# Shaping a helical minibinder against human Hikeshi

The very first residue of human Protein Hikeshi (HIKESHI), its N-terminal methionine, lay within the site addressed here, along with several strand residues, an acidic loop and a proline-containing loop. The binder was an 83-residue miniprotein that faced this surface with its first two helices. All structures and binding outcomes below were computed, and none came from an experiment.

Target sequence: MFGCLVAGRLVQTAAQQVAEDKFVFDLPDYESINHVVVFMLGTIPFPEGMGGSVYFSYPDSNGMPVWQLLGFVTNGKPSAIFKISGLKSGEGSQHPFGAMNIVRTPSVAQIGISVELLDSMAQQTPVGNAAVSSVDSFTQFTQKMLDNFYNFASSFAVSQAQMTPSPSEMFIPANVVLKWYENFQRRLAQNPLFW

Starting binder sequence: SVEELAEEIRRALEYVQRIYEWAKKLLEQGDVEKALRALQLAYKWAKIALEYAQELGLTELIEEAQELIQQIEELMEKIRESQ

Predicted complex (target, then binder):
Amino acid sequence: MFGCLVAGRLVQTAAQQVAEDKFVFDLPDYESINHVVVFMLGTIPFPEGMGGSVYFSYPDSNGMPVWQLLGFVTNGKPSAIFKISGLKSGEGSQHPFGAMNIVRTPSVAQIGISVELLDSMAQQTPVGNAAVSSVDSFTQFTQKMLDNFYNFASSFAVSQAQMTPSPSEMFIPANVVLKWYENFQRRLAQNPLFW
Amino acid sequence: SVEELAEEIRRALEYVQRIYEWAKKLLEQGDVEKALRALQLAYKWAKIALEYAQELGLTELIEEAQELIQQIEELMEKIRESQ
């Protein structure tokens, strides 16, 4: 249904459903996070005339959640990148998540998705610094994702000294992953929108 | 792949089932308006899931979606009759 991605971390695909129309992802160690991607996972869409309002929540100095409207995901725009680095001491927004998310863990924030009518979403104003329209911010996020992929794939590399021929197994040399990583970085630097 | 889309449909029906259970709890609490909105959301997503299951010929998922839709419709009708 929904996905949440932070550069350098595994993608989250199992949102916690906390109400009939509300979904949440936990963001541990949120103070180290600058950007988050929220997206529609797979092909099952929102119902006609509906979409998702996306919120960021962090605990204030009293451990009470502060919610801020980041923006929206819709069938017409099924993914969005949000900057959260400037929101960790900001003022709260009006939000539909009530008291259901009373968290006292100081290092854990949340991304909330509220399924709403498009007409209702059109009446809402995101916090001023949350929307990312810059290619540079998307490029930085993509680079952190590529670093994560490279580090993950490299952990499965088998050295030439460890290789024993096995007729039923196929291997990917570790330098193939490095070549892919370097090529992708180069292409992204030349044209951040090549994809 | 068909298998990936089948898992998406299955996951969507799980969300719909949870919305249906929340709607029943909302009715027990007397929040009829919110229960009806929850059921309408569940119904719309269940119909979408059914359409994808039918397009792919996934008989088991078609039956699951149809059973869930029937449950939702019956509960919405009970609400209408009690209003």

Each candidate was made from the best design up to that point, called the parent, and compared with it.

## Candidate 1: I19H/W22R/Y52R

In the starting binder, Ile19 rested against the target's Glu20, and Trp22 covered the target stretch from Gln17 to Glu20. On helix 2, Tyr52 hydrogen-bonded to the backbone of target Thr43 and lay against the adjoining Ile44 and Pro45.

Replacing all three sharply reduced predicted binding, and the parent was kept. The binder could no longer be placed reliably, so the contacts could not identify which change was responsible.

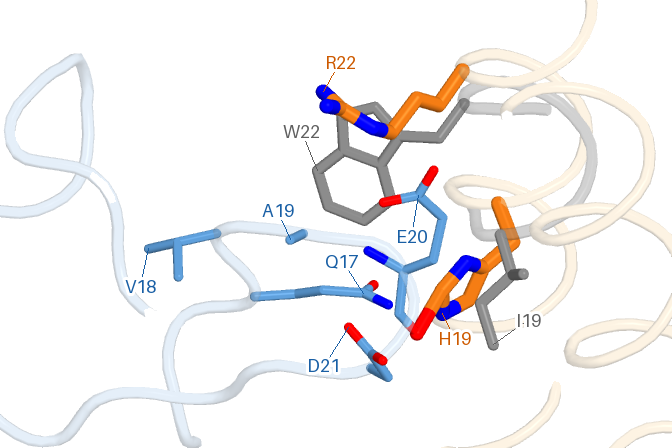
W22R and I19H beside target residues Gln17 to Asp21, with old side chains in gray, new ones in orange and target residues in blue. The close-ups each come from a single predicted structure, whose polar contacts are dashed; the text goes by what most predictions agree on, which may be fewer bonds.

## Candidate 2: W22R/K44I/Y52R

The same two arginines now came with a change at binder Lys44, which had leaned on the target's Pro47. This combination scored far above the starting design and became the parent.

The binder's new Ile44 still met Pro47, while Arg22 found no stable partner. Arg52 kept the hydrogen bond to the target's Thr43 backbone and settled against that residue, and binder Glu8 gained a bond to the backbone of target Met1. No single change could be credited. Both arginines were evidently acceptable here, so the earlier failure probably involved His19 or the absence of K44I.

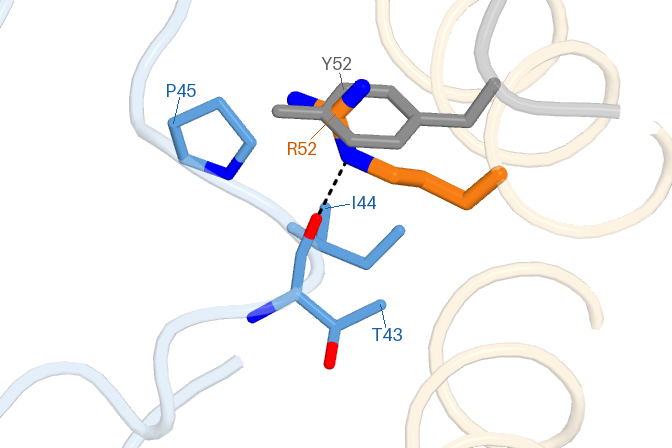
Y52R next to the target's Thr43, Ile44 and Pro45.

## Candidate 3: A12G

This change removed the methyl group of binder Ala12, which was tucked against the target's Met1 and Ile44. The modelled interaction became much weaker, and alanine stayed.

Gly12 only grazed those residues, and binder Glu8 lost its bonds to the backbone of target Met1 and Thr43. New contacts with target Gln17 did not compensate. The methyl probably filled a small hydrophobic gap, and glycine may also have loosened the helix.

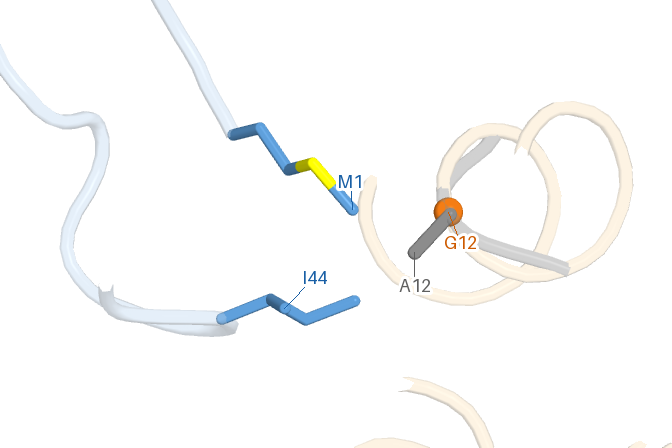
A12G with the target's Met1 and Ile44.

## Candidate 4: R18S/I48W

Binder Arg18 only brushed the target's Gln17, whereas binder Ile48 sat on the target's Ile44 and Pro45. The calculation strongly disfavored this pair of changes, and neither was retained.

No dependable bound arrangement emerged. A bulky indole may have crowded the loop where isoleucine had fitted, although the serine could not be excluded as a cause.

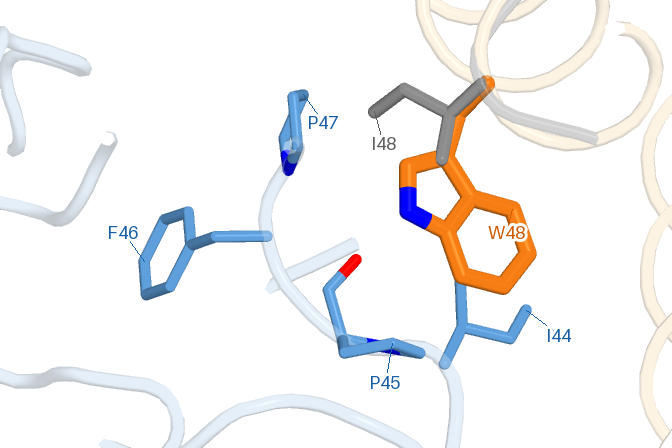
I48W near target residues Ile44 to Pro47, with the old binder laid onto the new pose.

## Candidate 5: E14R/L26R

Neither Glu14 nor Leu26, both on binder helix 1, had a lasting contact with the target. With arginine at both positions, predicted binding improved, and this candidate became the parent.

Arg26 formed a salt bridge with the target's Glu20, Arg14 remained unengaged, and binder Leu41 traded its contact with Glu20 for one with target Pro47. Pairing with the acidic loop was the likeliest source of the gain, though the two changes were not separated.

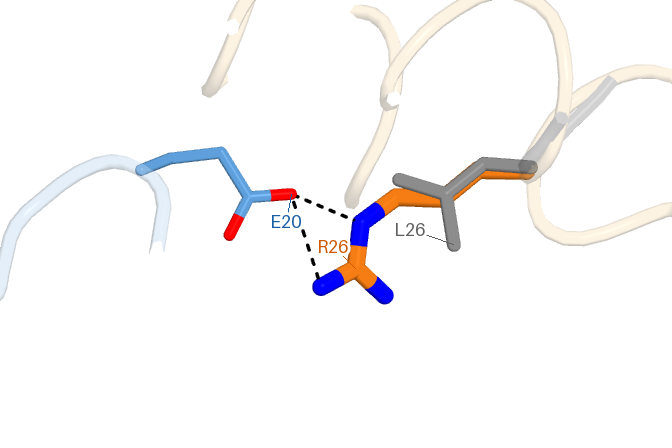
L26R and the target's Glu20.

## Candidate 6: R11E/A12R/A38H

Binder Arg11 hydrogen-bonded to the backbone of target Thr13 and touched the neighboring Ala14. The binder's Ala12 faced target Met1 and Ile44, and its Ala38 faced target Glu20. Changing the three together was predicted to be severely damaging, so the parent stood.

The complex was too uncertain for its contacts to be read. Large side chains in place of two closely packed alanines plausibly held the helices away from the surface, and the charge reversal at position 11 may have contributed.

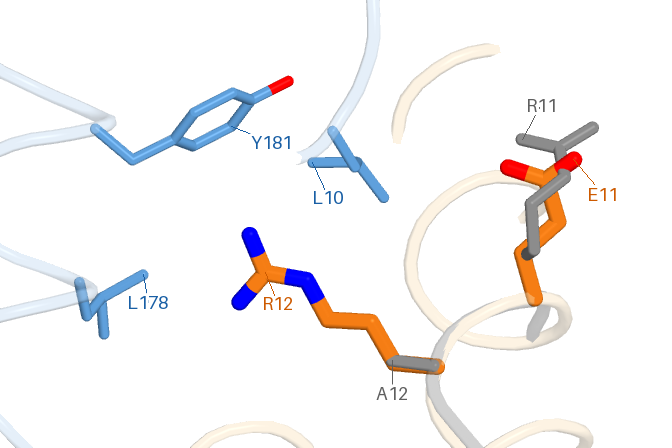
A12R and R11E with the target's Leu10, Leu178 and Tyr181, the old binder superimposed on the new pose.

## Candidate 7: R14E/R26L/K34E/I44K

Three binder positions reverted to their starting residues, and Lys34 became glutamate. In the parent, Arg14 and Lys34 had no consistent partner, Arg26 paired with target Glu20, and binder Ile44 touched target Pro47. The candidate scored slightly above the parent and replaced it.

Leu26 made no steady contact, but binder Arg22 took over the salt bridge to Glu20. The restored Lys44 still lay on Pro47, and binder Leu41 moved onto the target's Glu20 and Met50. The exchange of arginines may have offset the lost bridge, but the small gain had no clear cause. With lysine acceptable at position 44, His19 became the main suspect in the first candidate.

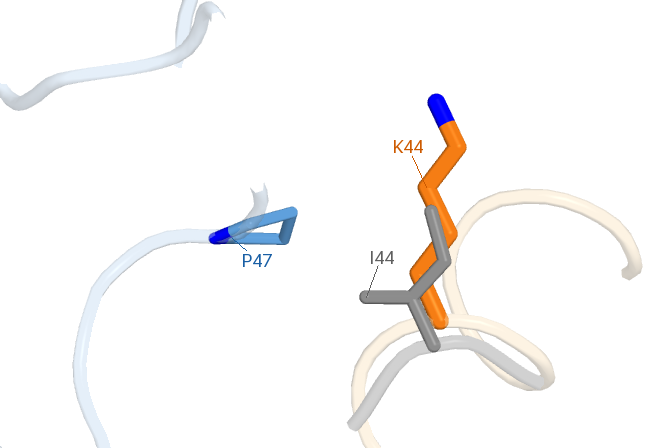
I44K beside the target's Pro47.

## Candidate 8: E34K/K47R

Both changes fell on binder helix 2, where neither Glu34 nor Lys47 engaged the target steadily. Predicted binding was essentially unchanged, and the parent remained.

Lys34 came just within reach of target Glu20, Arg47 stayed free, and binder Arg22 lost its salt bridge. A positive charge merely near the acidic loop apparently brought no net benefit.

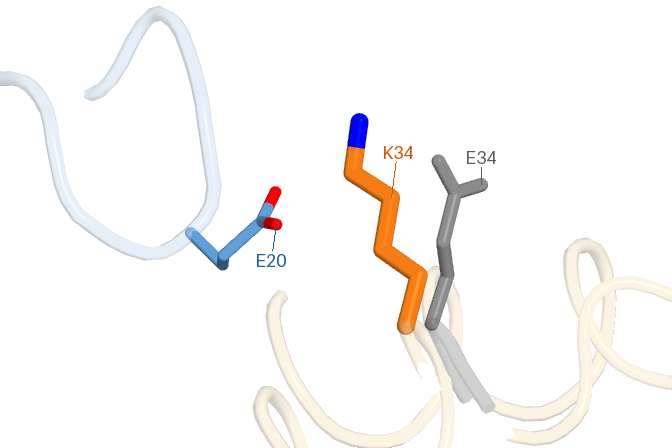
E34K and the target's Glu20.

## Candidate 9: R18Y

Tyrosine replaced binder Arg18, which had only a glancing contact with the target's Gln17. The calculation favored neither version, so arginine was kept.

Tyr18 lay against target Gln17 and Ala19, while binder Glu8 lost its packing against target Met1 and Ile44. These gains and losses may have cancelled.

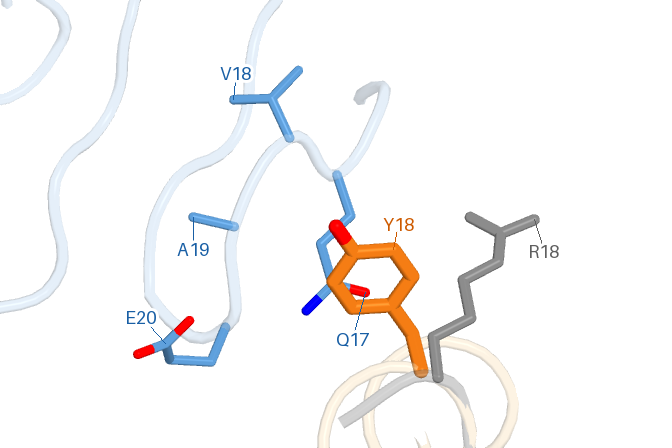
R18Y alongside target residues Gln17 to Glu20.

## Candidate 10: K44A

Binder Lys44, which rested on the target's Pro47, was shortened to alanine. The change was predicted to be tolerated, with no advantage, and was not adopted at this step.

Ala44 still reached Pro47, suggesting that this contact needed only the base of the side chain. Elsewhere, the binder's Arg22 lost its salt bridge, and its Glu34 sat close to the like-charged Glu20 of the target.

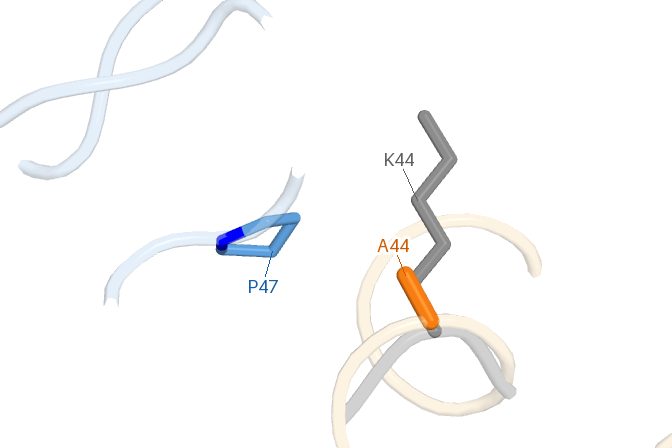
K44A with the target's Pro47.

## Candidate 11: E34R/K44A

The same shortening of Lys44 opposite target Pro47 was combined with arginine in place of the binder's unpaired Glu34. The modelled interaction grew stronger, and both changes passed into the new parent.

Arg34 made a salt bridge with target Glu20, Ala44 kept its contact, and binder Trp45 gained one with target Phe2. Because K44A alone had been neutral, the gain pointed to E34R, at least alongside alanine. Arginine removed a potentially repulsive charge, and its longer reach may explain why it formed a bridge where lysine had not.

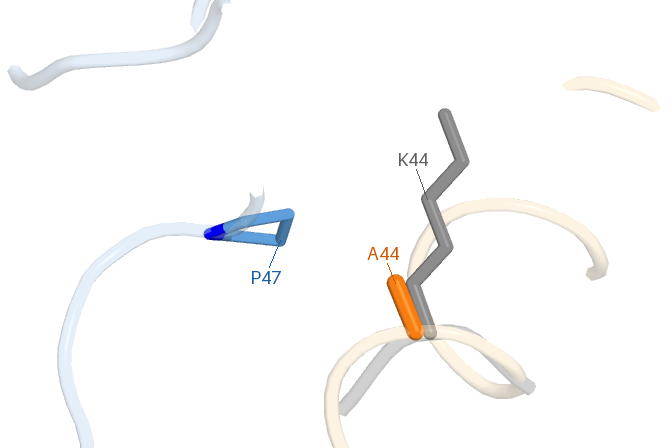
K44A, one of this candidate's two changes, beside the target's Pro47.

## Candidate 12: R11M/V16I/L26R

On binder helix 1, Arg11 contacted the target's Thr13 backbone and Ala14, Val16 had no regular target contact, and Leu26 skimmed target Glu20. The three changes together scored slightly below the parent and were dropped.

Met11 could not supply the hydrogen bond and touched the target only lightly. Arg26 bridged to Glu20, but binder Arg34 lost its own bridge. The arginines seemed to compete for one carboxylate, which would explain why L26R had accompanied a gain only when that partner was free.

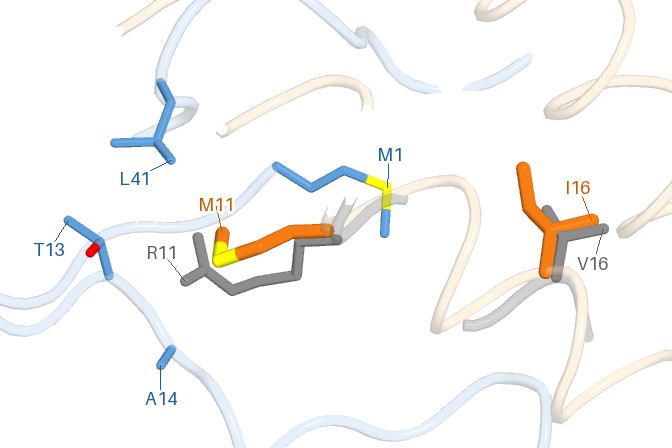
R11M and V16I with the target's Met1, Thr13, Ala14 and Leu41.

## Candidate 13: W45I

Binder Trp45 nestled among the target's Met1, Phe2, Phe23, Pro47 and Val115, and hydrogen-bonded to the backbone of target Pro45. Isoleucine reduced predicted binding, so tryptophan was retained.

Of those partners, Ile45 reached only Met1 and Pro47. Hydrophobicity alone appeared insufficient, since isoleucine lacks both the breadth of the indole ring and its NH donor.

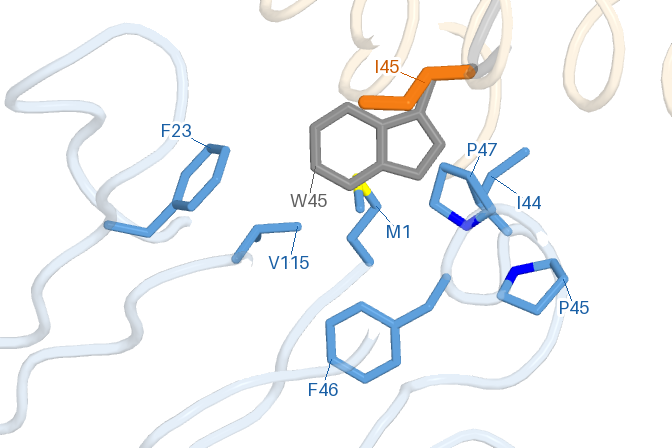
W45I among the target's Met1, Phe23, Ile44 to Pro47, and Val115.

## Candidate 14: L5F

Near the start of binder helix 1, Leu5 made marginal contact with the target's Thr43. The phenylalanine version scored about level with the parent and was not carried forward.

Phe5 engaged Thr43 no more closely, suggesting that this position lay too far toward the rim for a larger side chain to matter.

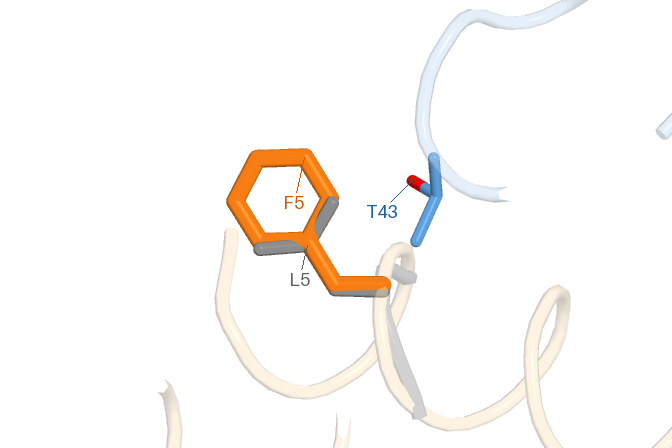
L5F near the target's Thr43.

## The final design and what Hikeshi asked of it

Candidate 11 was the best overall, with predicted binding far above that of the start and a confidently modelled interface. Its net changes were W22R/K34R/K44A/Y52R.

Final binder sequence: SVEELAEEIRRALEYVQRIYERAKKLLEQGDVERALRALQLAYAWAKIALERAQELGLTELIEEAQELIQQIEELMEKIRESQ

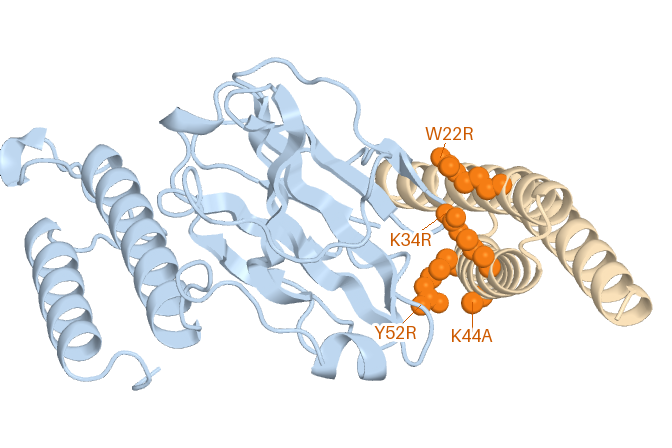
The whole final complex, with the target in pale blue, the binder in pale orange and side chains that differ from the start as orange spheres.

The predictions favored a closely fitted hydrophobic center. On the binder, that meant tryptophan at 45 to span the target patch around Met1 and Phe23, alanine at 12, and probably isoleucine at 48. Binder Tyr15 also lay on that patch but was never varied. Around this center, the binder's Glu8, Arg11 and Arg52 offered polar side chains to the target's loop backbones, although their individual worth was not isolated.

At the acidic loop, the calculation favored one well-placed arginine paired with target Glu20, finally supplied from binder position 34, with binder Ile19 and Ala38 packed alongside. Binder positions 5, 18 and 44 were more permissive. The predictions argued against glycine at 12 and trading the indole at 45 for a smaller aliphatic group. Less certainly, because these came in combinations, they also argued against bulky residues at 12, 38 or 48, histidine at 19, losing Arg11, and adding another arginine to compete for the target's Glu20.